The target is 3-dehydroquinate dehydratase.

Target sequence: MPPDDVSGRHLTPDAADSGEPPTVLLLSGPNLNLLGTRQPEIYGSATLADHVRTATDTAESLGLSVEAVATNAEAEAVEAIHRARGRNRAIVVNPGAFTHYSWALHDALAAFEGPVIELHLSNPDAREPWRRTSVVAPVATGTIAGFGGDGYRLAIAAVARLLDLG

Starting binder sequence: VVRRRLRRPAPGGPMFELINDASRPITEAELARDIALMNAAWDEVFAMKASGEVGPDDPVTIEIVIEDER

Folding the sequences together gives this model.
């Protein structure tokens, strides 16, 4: 019984909206739960919670809210995207290693009707050659990479503009 | 120095790419400028769709790449 969700049938807000902001799914793939301790020379010292906070603060300033999901399991990532259909207005996904091989994630994202922003903290083209291939890019609305934690601010700003919000 | 440019990505890629290839983190001023460039590019896309210059489902591609200057 969803007592306060009236936005599911309308993909864009209007003046008669209930006042609830559109919600962006922020999906983090495998190993992102280790941010802050893993390879800080590559990924920085900020934790995943810090990045979620950054995305959430940015979203609130732009009339959006964030639902954060982090998982090391491919099936859970796929299911989160499935649940986003008709519910979340956009997806920002940092797919981690799924970027390079998860056609299941690719297909789930292809089925989502709304903006999909692929996000990476580092520039994968500056690292190992196998990191240069993304199975997510062909189904993403846009790609943001190499900005560290600021990438979350940029991704949310992109979503806000793509949803005609400001 | 860091140089930013708007350019057309390869066909079949995402609608936009925003890539920091610079050897250093960007400053707050540079971040604000990147957001403004991205927003201006989207304003142009929306204007093209509103005027009928492109169809509502036609792909429009924006690329912004930040590189070190030498």

Every structure and binding outcome here comes from computation rather than experiment.

## Mutant 1: Phe16 to His

Phe16 to His — predicted call: far worse than the starting design. On the binder's second strand, Phe16 rests against target Ile117, Thr141, Gly142 and Ile144, while its backbone hydrogen-bonds to Thr141 and Thr143. The mutant cannot be placed reliably, but a polar ring probably suits this greasy patch poorly. The start remains the working design.

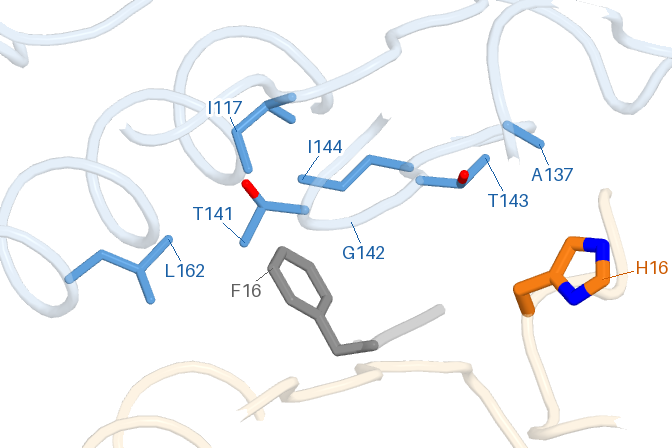
Phe16 (gray) to His (orange), overlaid on the earlier pose, with target residues including Ile117, Gly142 and Ile144 in blue. Dashes in these pictures mark polar contacts in a single prediction; the text counts only contacts that most of the models share.

## Mutant 2: Phe16 to Ser

Taken alone, the Phe16 to Ser mutant is predicted to bind less tightly than the working design. Again no dependable pose emerges. Serine is presumably too small and polar to cover target Ile117 and Ile144 as the phenyl ring does.

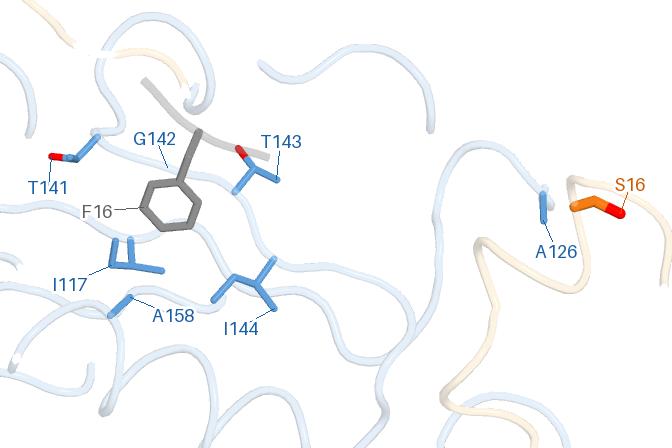
Phe16 to Ser, overlaid on the earlier pose beside target Ile117, Gly142 and Ile144.

## Mutant 3: Glu17 to Arg

With Glu17 to Arg on the binder, predicted affinity rises sharply. Glutamate only grazes target Thr143, whereas arginine forms a salt bridge with target Asp125. Replacing a negative charge with a positive one near that aspartate plausibly explains the gain, though contacts also shift elsewhere, with binder Ile19 now meeting target Asn123. Arg17 joins the working design.

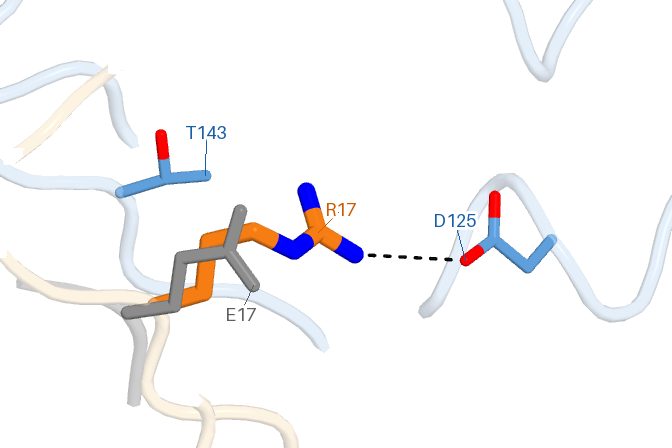
Glu17 to Arg, with target Asp125 and Thr143.

## Mutant 4: Leu18 to Phe

Leu18 to Phe is a large predicted loss for binding. This strand position keeps its backbone hydrogen bonds to target Thr143 and Ala145 and its contact with Phe147, but loses Leu154. A flat ring seems to fit less well than branched leucine, although both are hydrophobic.

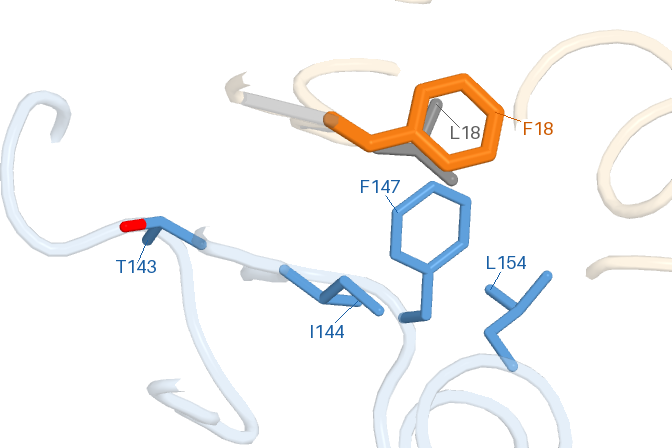
Leu18 to Phe, with target Thr143, Ile144, Phe147 and Leu154.

## Mutant 5: Met38 to Trp

Met38 to Trp — computed call: far worse. From the binder's helix, methionine reaches target Ile144, Leu154 and Ala158; tryptophan keeps only Ala158. Binder Pro14 also loses target Ala137 and Gly142. The rigid indole probably cannot settle where a flexible chain does, and disturbs the wider fit.

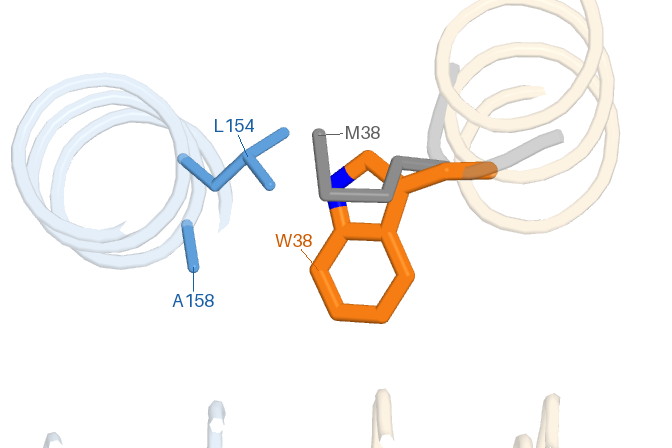
Met38 to Trp near target Leu154 and Ala158, with the earlier binder overlaid on the new pose.

## Mutant 6: Pro14 to Leu

On its own, Pro14 to Leu is expected to weaken binding. In the loop before the binder's second strand, proline lies against target Ala137 and Gly142, which leucine trades for Ala140. Proline's ring may hold the loop in a shape that suits this surface.

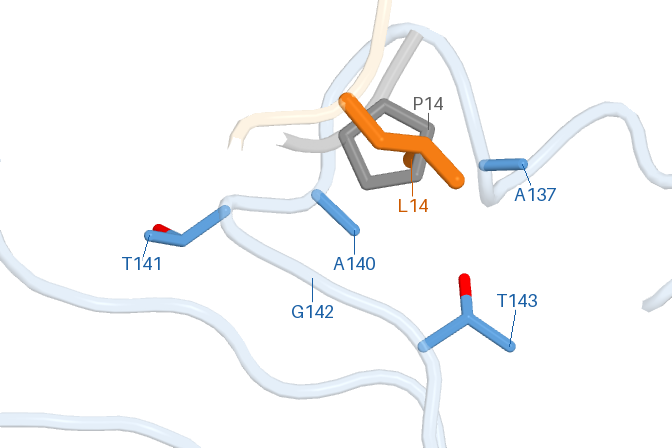
Pro14 to Leu, with target Ala137, Ala140 and Gly142.

## Mutant 7: Gly12 to Ile

With Gly12 to Ile, modelled affinity roughly matches that of the working design. This loop glycine hardly reaches target Pro138, while isoleucine leans against it. An added contact need not bring a benefit, and Gly12 stays.

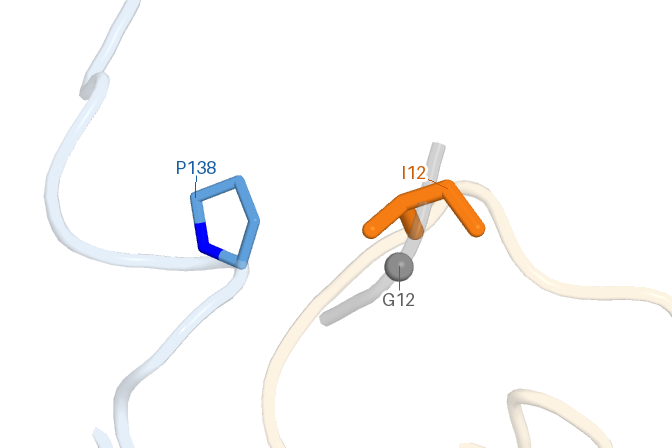
Gly12 to Ile, with target Pro138.

## Mutant 8: Arg17 to Lys

Arg17 to Lys is predicted to be about neutral for binding. Lysine lacks the salt bridge to target Asp125 and only brushes Thr143, while binder Phe16 loses target Gly142 and Ile144. The bridge itself thus appears dispensable: arginine's advantage over glutamate may come from positive charge generally, or from removing the acid. Arg17 stays.

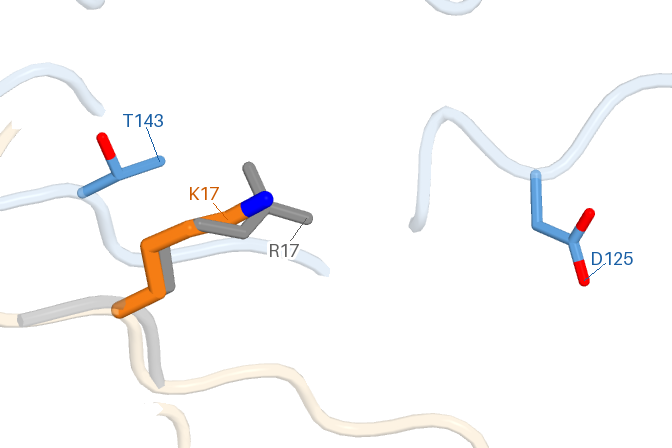
Arg17 to Lys, with target Asp125 and Thr143.

## Mutant 9: Phe16 to Pro

Phe16 to Pro — predicted call: far worse. Backbone hydrogen bonding to target Thr143 survives, but the packing against Gly142 and Ile144 disappears. As with histidine and serine, losing the large nonpolar ring is the likely cost, and proline is also generally awkward in a strand.

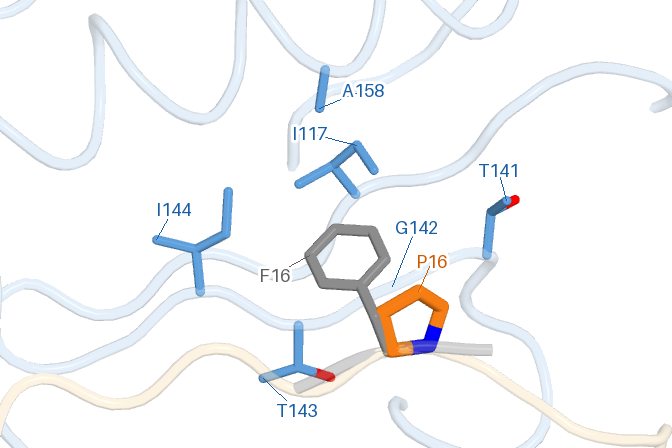
Phe16 to Pro, with target Ile117, Gly142, Thr143 and Ile144.

## Mutant 10: Ile26 to Tyr

Taken alone, the Ile26 to Tyr mutant is predicted to bind much less tightly. In the loop before the binder's helix, either side chain touches target Phe147 and Asp150. Elsewhere, binder Ile19 loses target Asn123, while binder Met15 and Phe16 gain contacts. These changes do not explain so large a drop.

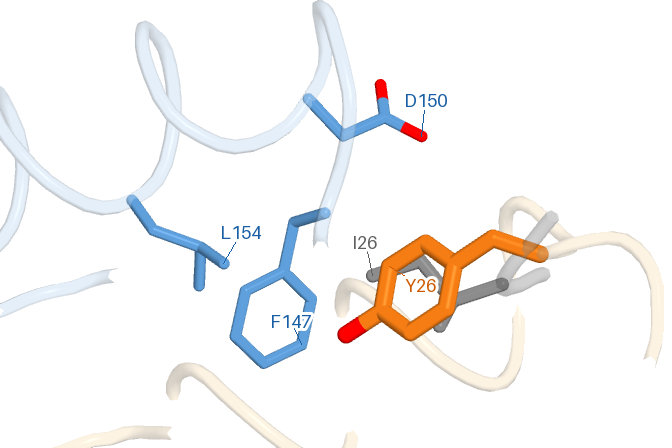
Ile26 to Tyr, with target Phe147, Asp150 and Leu154.

## Mutant 11: Pro14 to Ile

With Pro14 to Ile on the binder, computed affinity decreases. Isoleucine keeps target Gly142 but, like leucine, gives up Ala137, and binder Phe46 parts from target Leu165. Both replacements suggest that proline's shape matters more here than hydrophobic bulk.

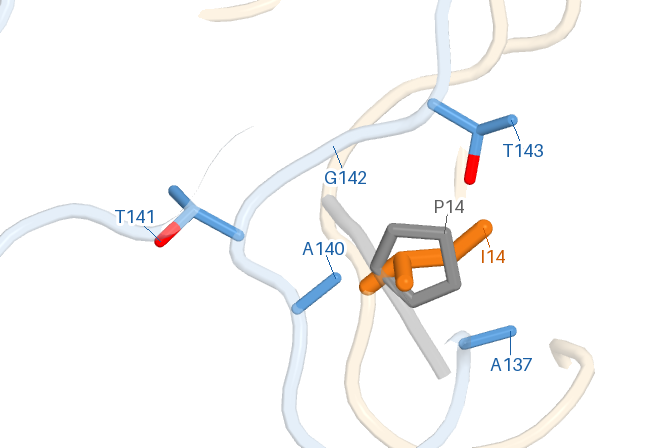
Pro14 to Ile, with target Ala137, Ala140 and Gly142.

## Mutant 12: Asp34 to Leu

Asp34 to Leu is a predicted loss for binding. This helix aspartate only skims target Phe147 and Leu154, and leucine settles against both. However, binder Met38 loses target Leu154, and binder Ile19 loses target Asn123. The new side chain may displace packing that was more useful than its own.

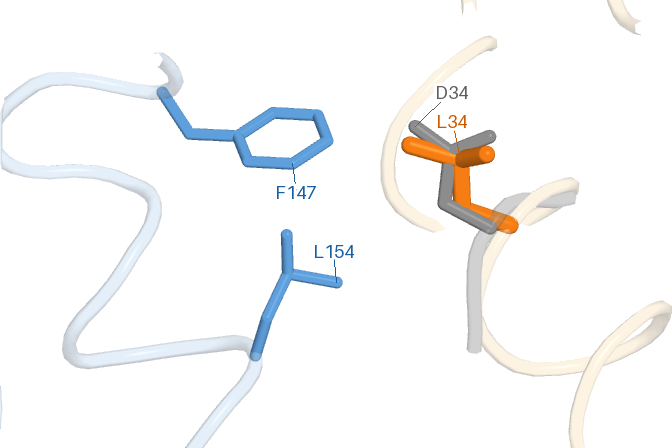
Asp34 to Leu, with target Phe147 and Leu154.

## Mutant 13: Leu18 to Lys

Leu18 to Lys — modelled call: worse. Lysine touches target Gly146 and Phe147 but loses Leu154 and the backbone bond to Thr143. The binder shifts, and its Pro14 now bonds to target Thr143 instead. A charged side chain probably suits this nonpolar site poorly, and the phenylalanine mutant loses the same target leucine.

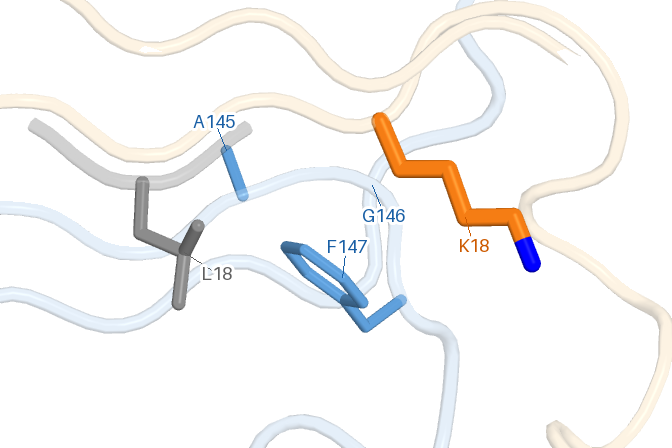
Leu18 to Lys near target Ala145, Gly146 and Phe147, with the earlier binder overlaid on the new pose.

## Mutant 14: Pro11 to Phe

By itself, Pro11 to Phe is expected to tighten binding. This loop proline has no consistent target contact, and phenylalanine merely grazes target Pro138, while binder Phe46 loses target Leu165. The contacts leave the gain unexplained. Phe11 is carried into the working design.

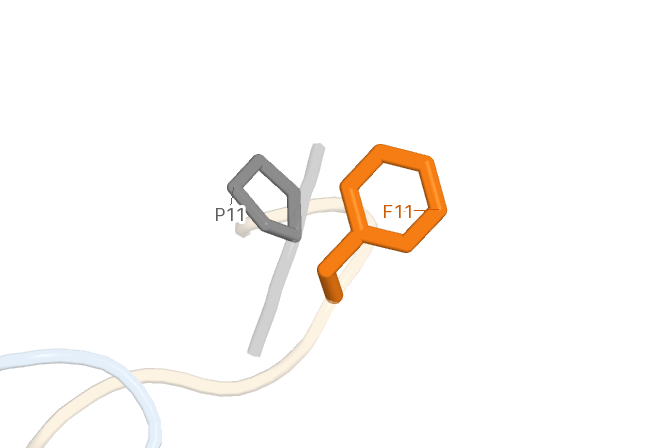
Pro11 to Phe, with no target residue near enough to draw.

## Mutant 15: Trp42 to Ile

With Trp42 to Ile, predicted affinity increases over the working design. On the binder's helix, tryptophan contacts target Leu162, whereas isoleucine meets Ala158, Arg161 and Leu162. Binder Phe16 also reaches target Ala158, and binder Gly13 gains a backbone hydrogen bond to target Pro138. The smaller side chain may let the helices sit together more snugly. Ile42 is carried forward.

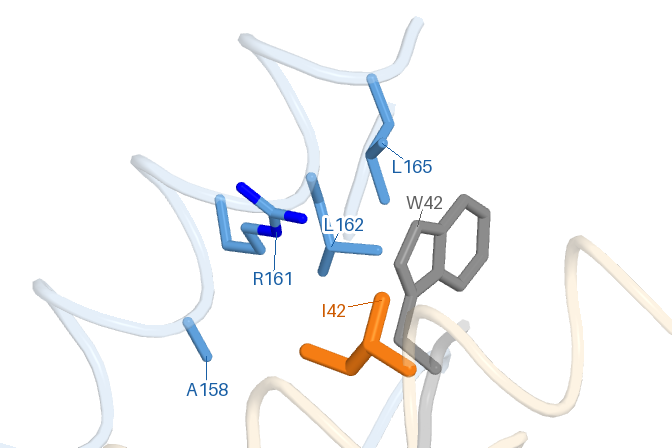
Trp42 to Ile, with target Ala158, Arg161, Leu162 and Leu165.

## Mutant 16: Phe16 to Asn

Phe16 to Asn is a large computed loss for binding. Asparagine keeps the backbone bond to target Thr143 but none of the ring's packing against Ile117, Gly142, Ile144 and Ala158. Strand pairing apparently cannot make up for leaving that patch uncovered.

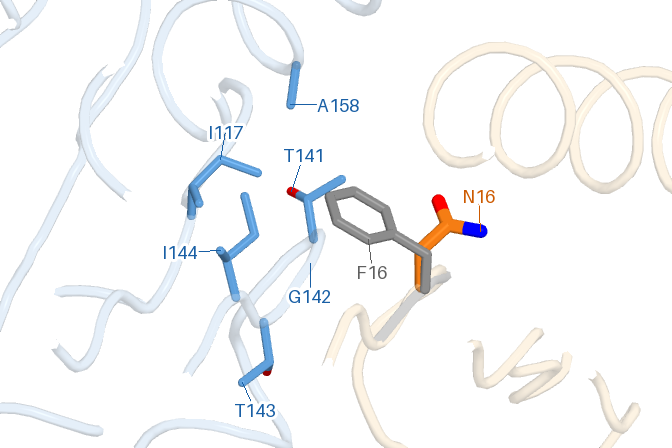
Phe16 to Asn, with target Ile117, Gly142, Ile144 and Ala158.

## Mutant 17: Ile35 to Lys

Ile35 to Lys — predicted call: no real difference. This helix isoleucine touches target Ala157, and lysine reaches both Ala157 and Leu154. Binder Met38 regains target Ile144, while binder Ile66 loses target Phe147. Lysine's hydrocarbon stem can probably stand in for isoleucine here. Ile35 stays.

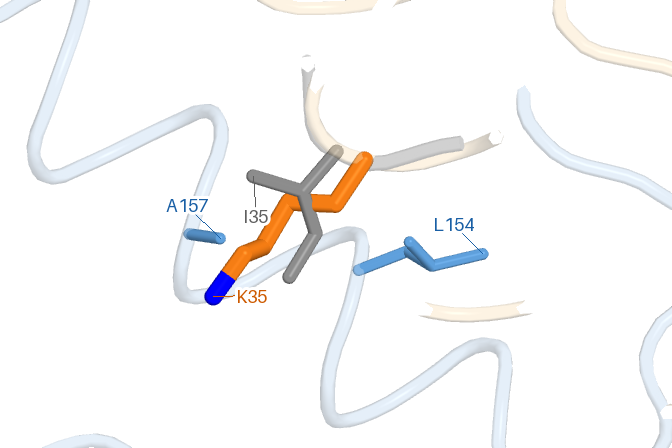
Ile35 to Lys, with target Leu154 and Ala157.

## What the predictions favor

The best design overall carries Pro11 to Phe, Glu17 to Arg and Trp42 to Ile. It has a confidently modelled interface and is predicted to bind far better than the start.

Final binder sequence: VVRRRLRRPAFGGPMFRLINDASRPITEAELARDIALMNAAIDEVFAMKASGEVGPDDPVTIEIVIEDER

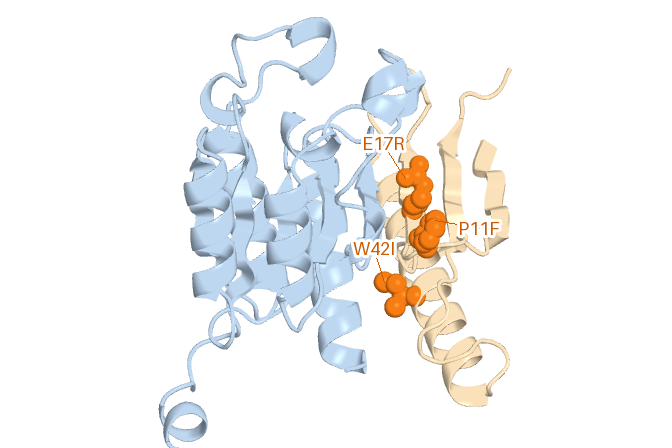
The final complex, with the target pale blue, the binder pale orange and side chains that differ from the start as orange spheres.

The predictions favor a binder strand that pairs with the target backbone from Thr141 to Ala145. Along it, the binder needs a large nonpolar ring at Phe16, facing target Ile117 and Ile144, and a branched aliphatic chain at Leu18, facing target Phe147 and Leu154. Between them, arginine or lysine at position 17 is preferred to glutamate near target Asp125.

On the binder's helix, the models favor moderately sized hydrophobic residues, Met38 and Ile42, against the target helix bearing Leu154, Ala158 and Leu162. Binder position 35 accepts isoleucine or lysine. In the binder's loops, Pro14 and Ile26 are worth keeping, Phe11 helps for unclear reasons, and position 12 tolerates glycine or isoleucine.

The predictions argue against polar residues or proline at binder position 16, phenylalanine or lysine at 18, leucine or isoleucine at 14, leucine at 34, and bulky aromatics at 26, 38 and 42.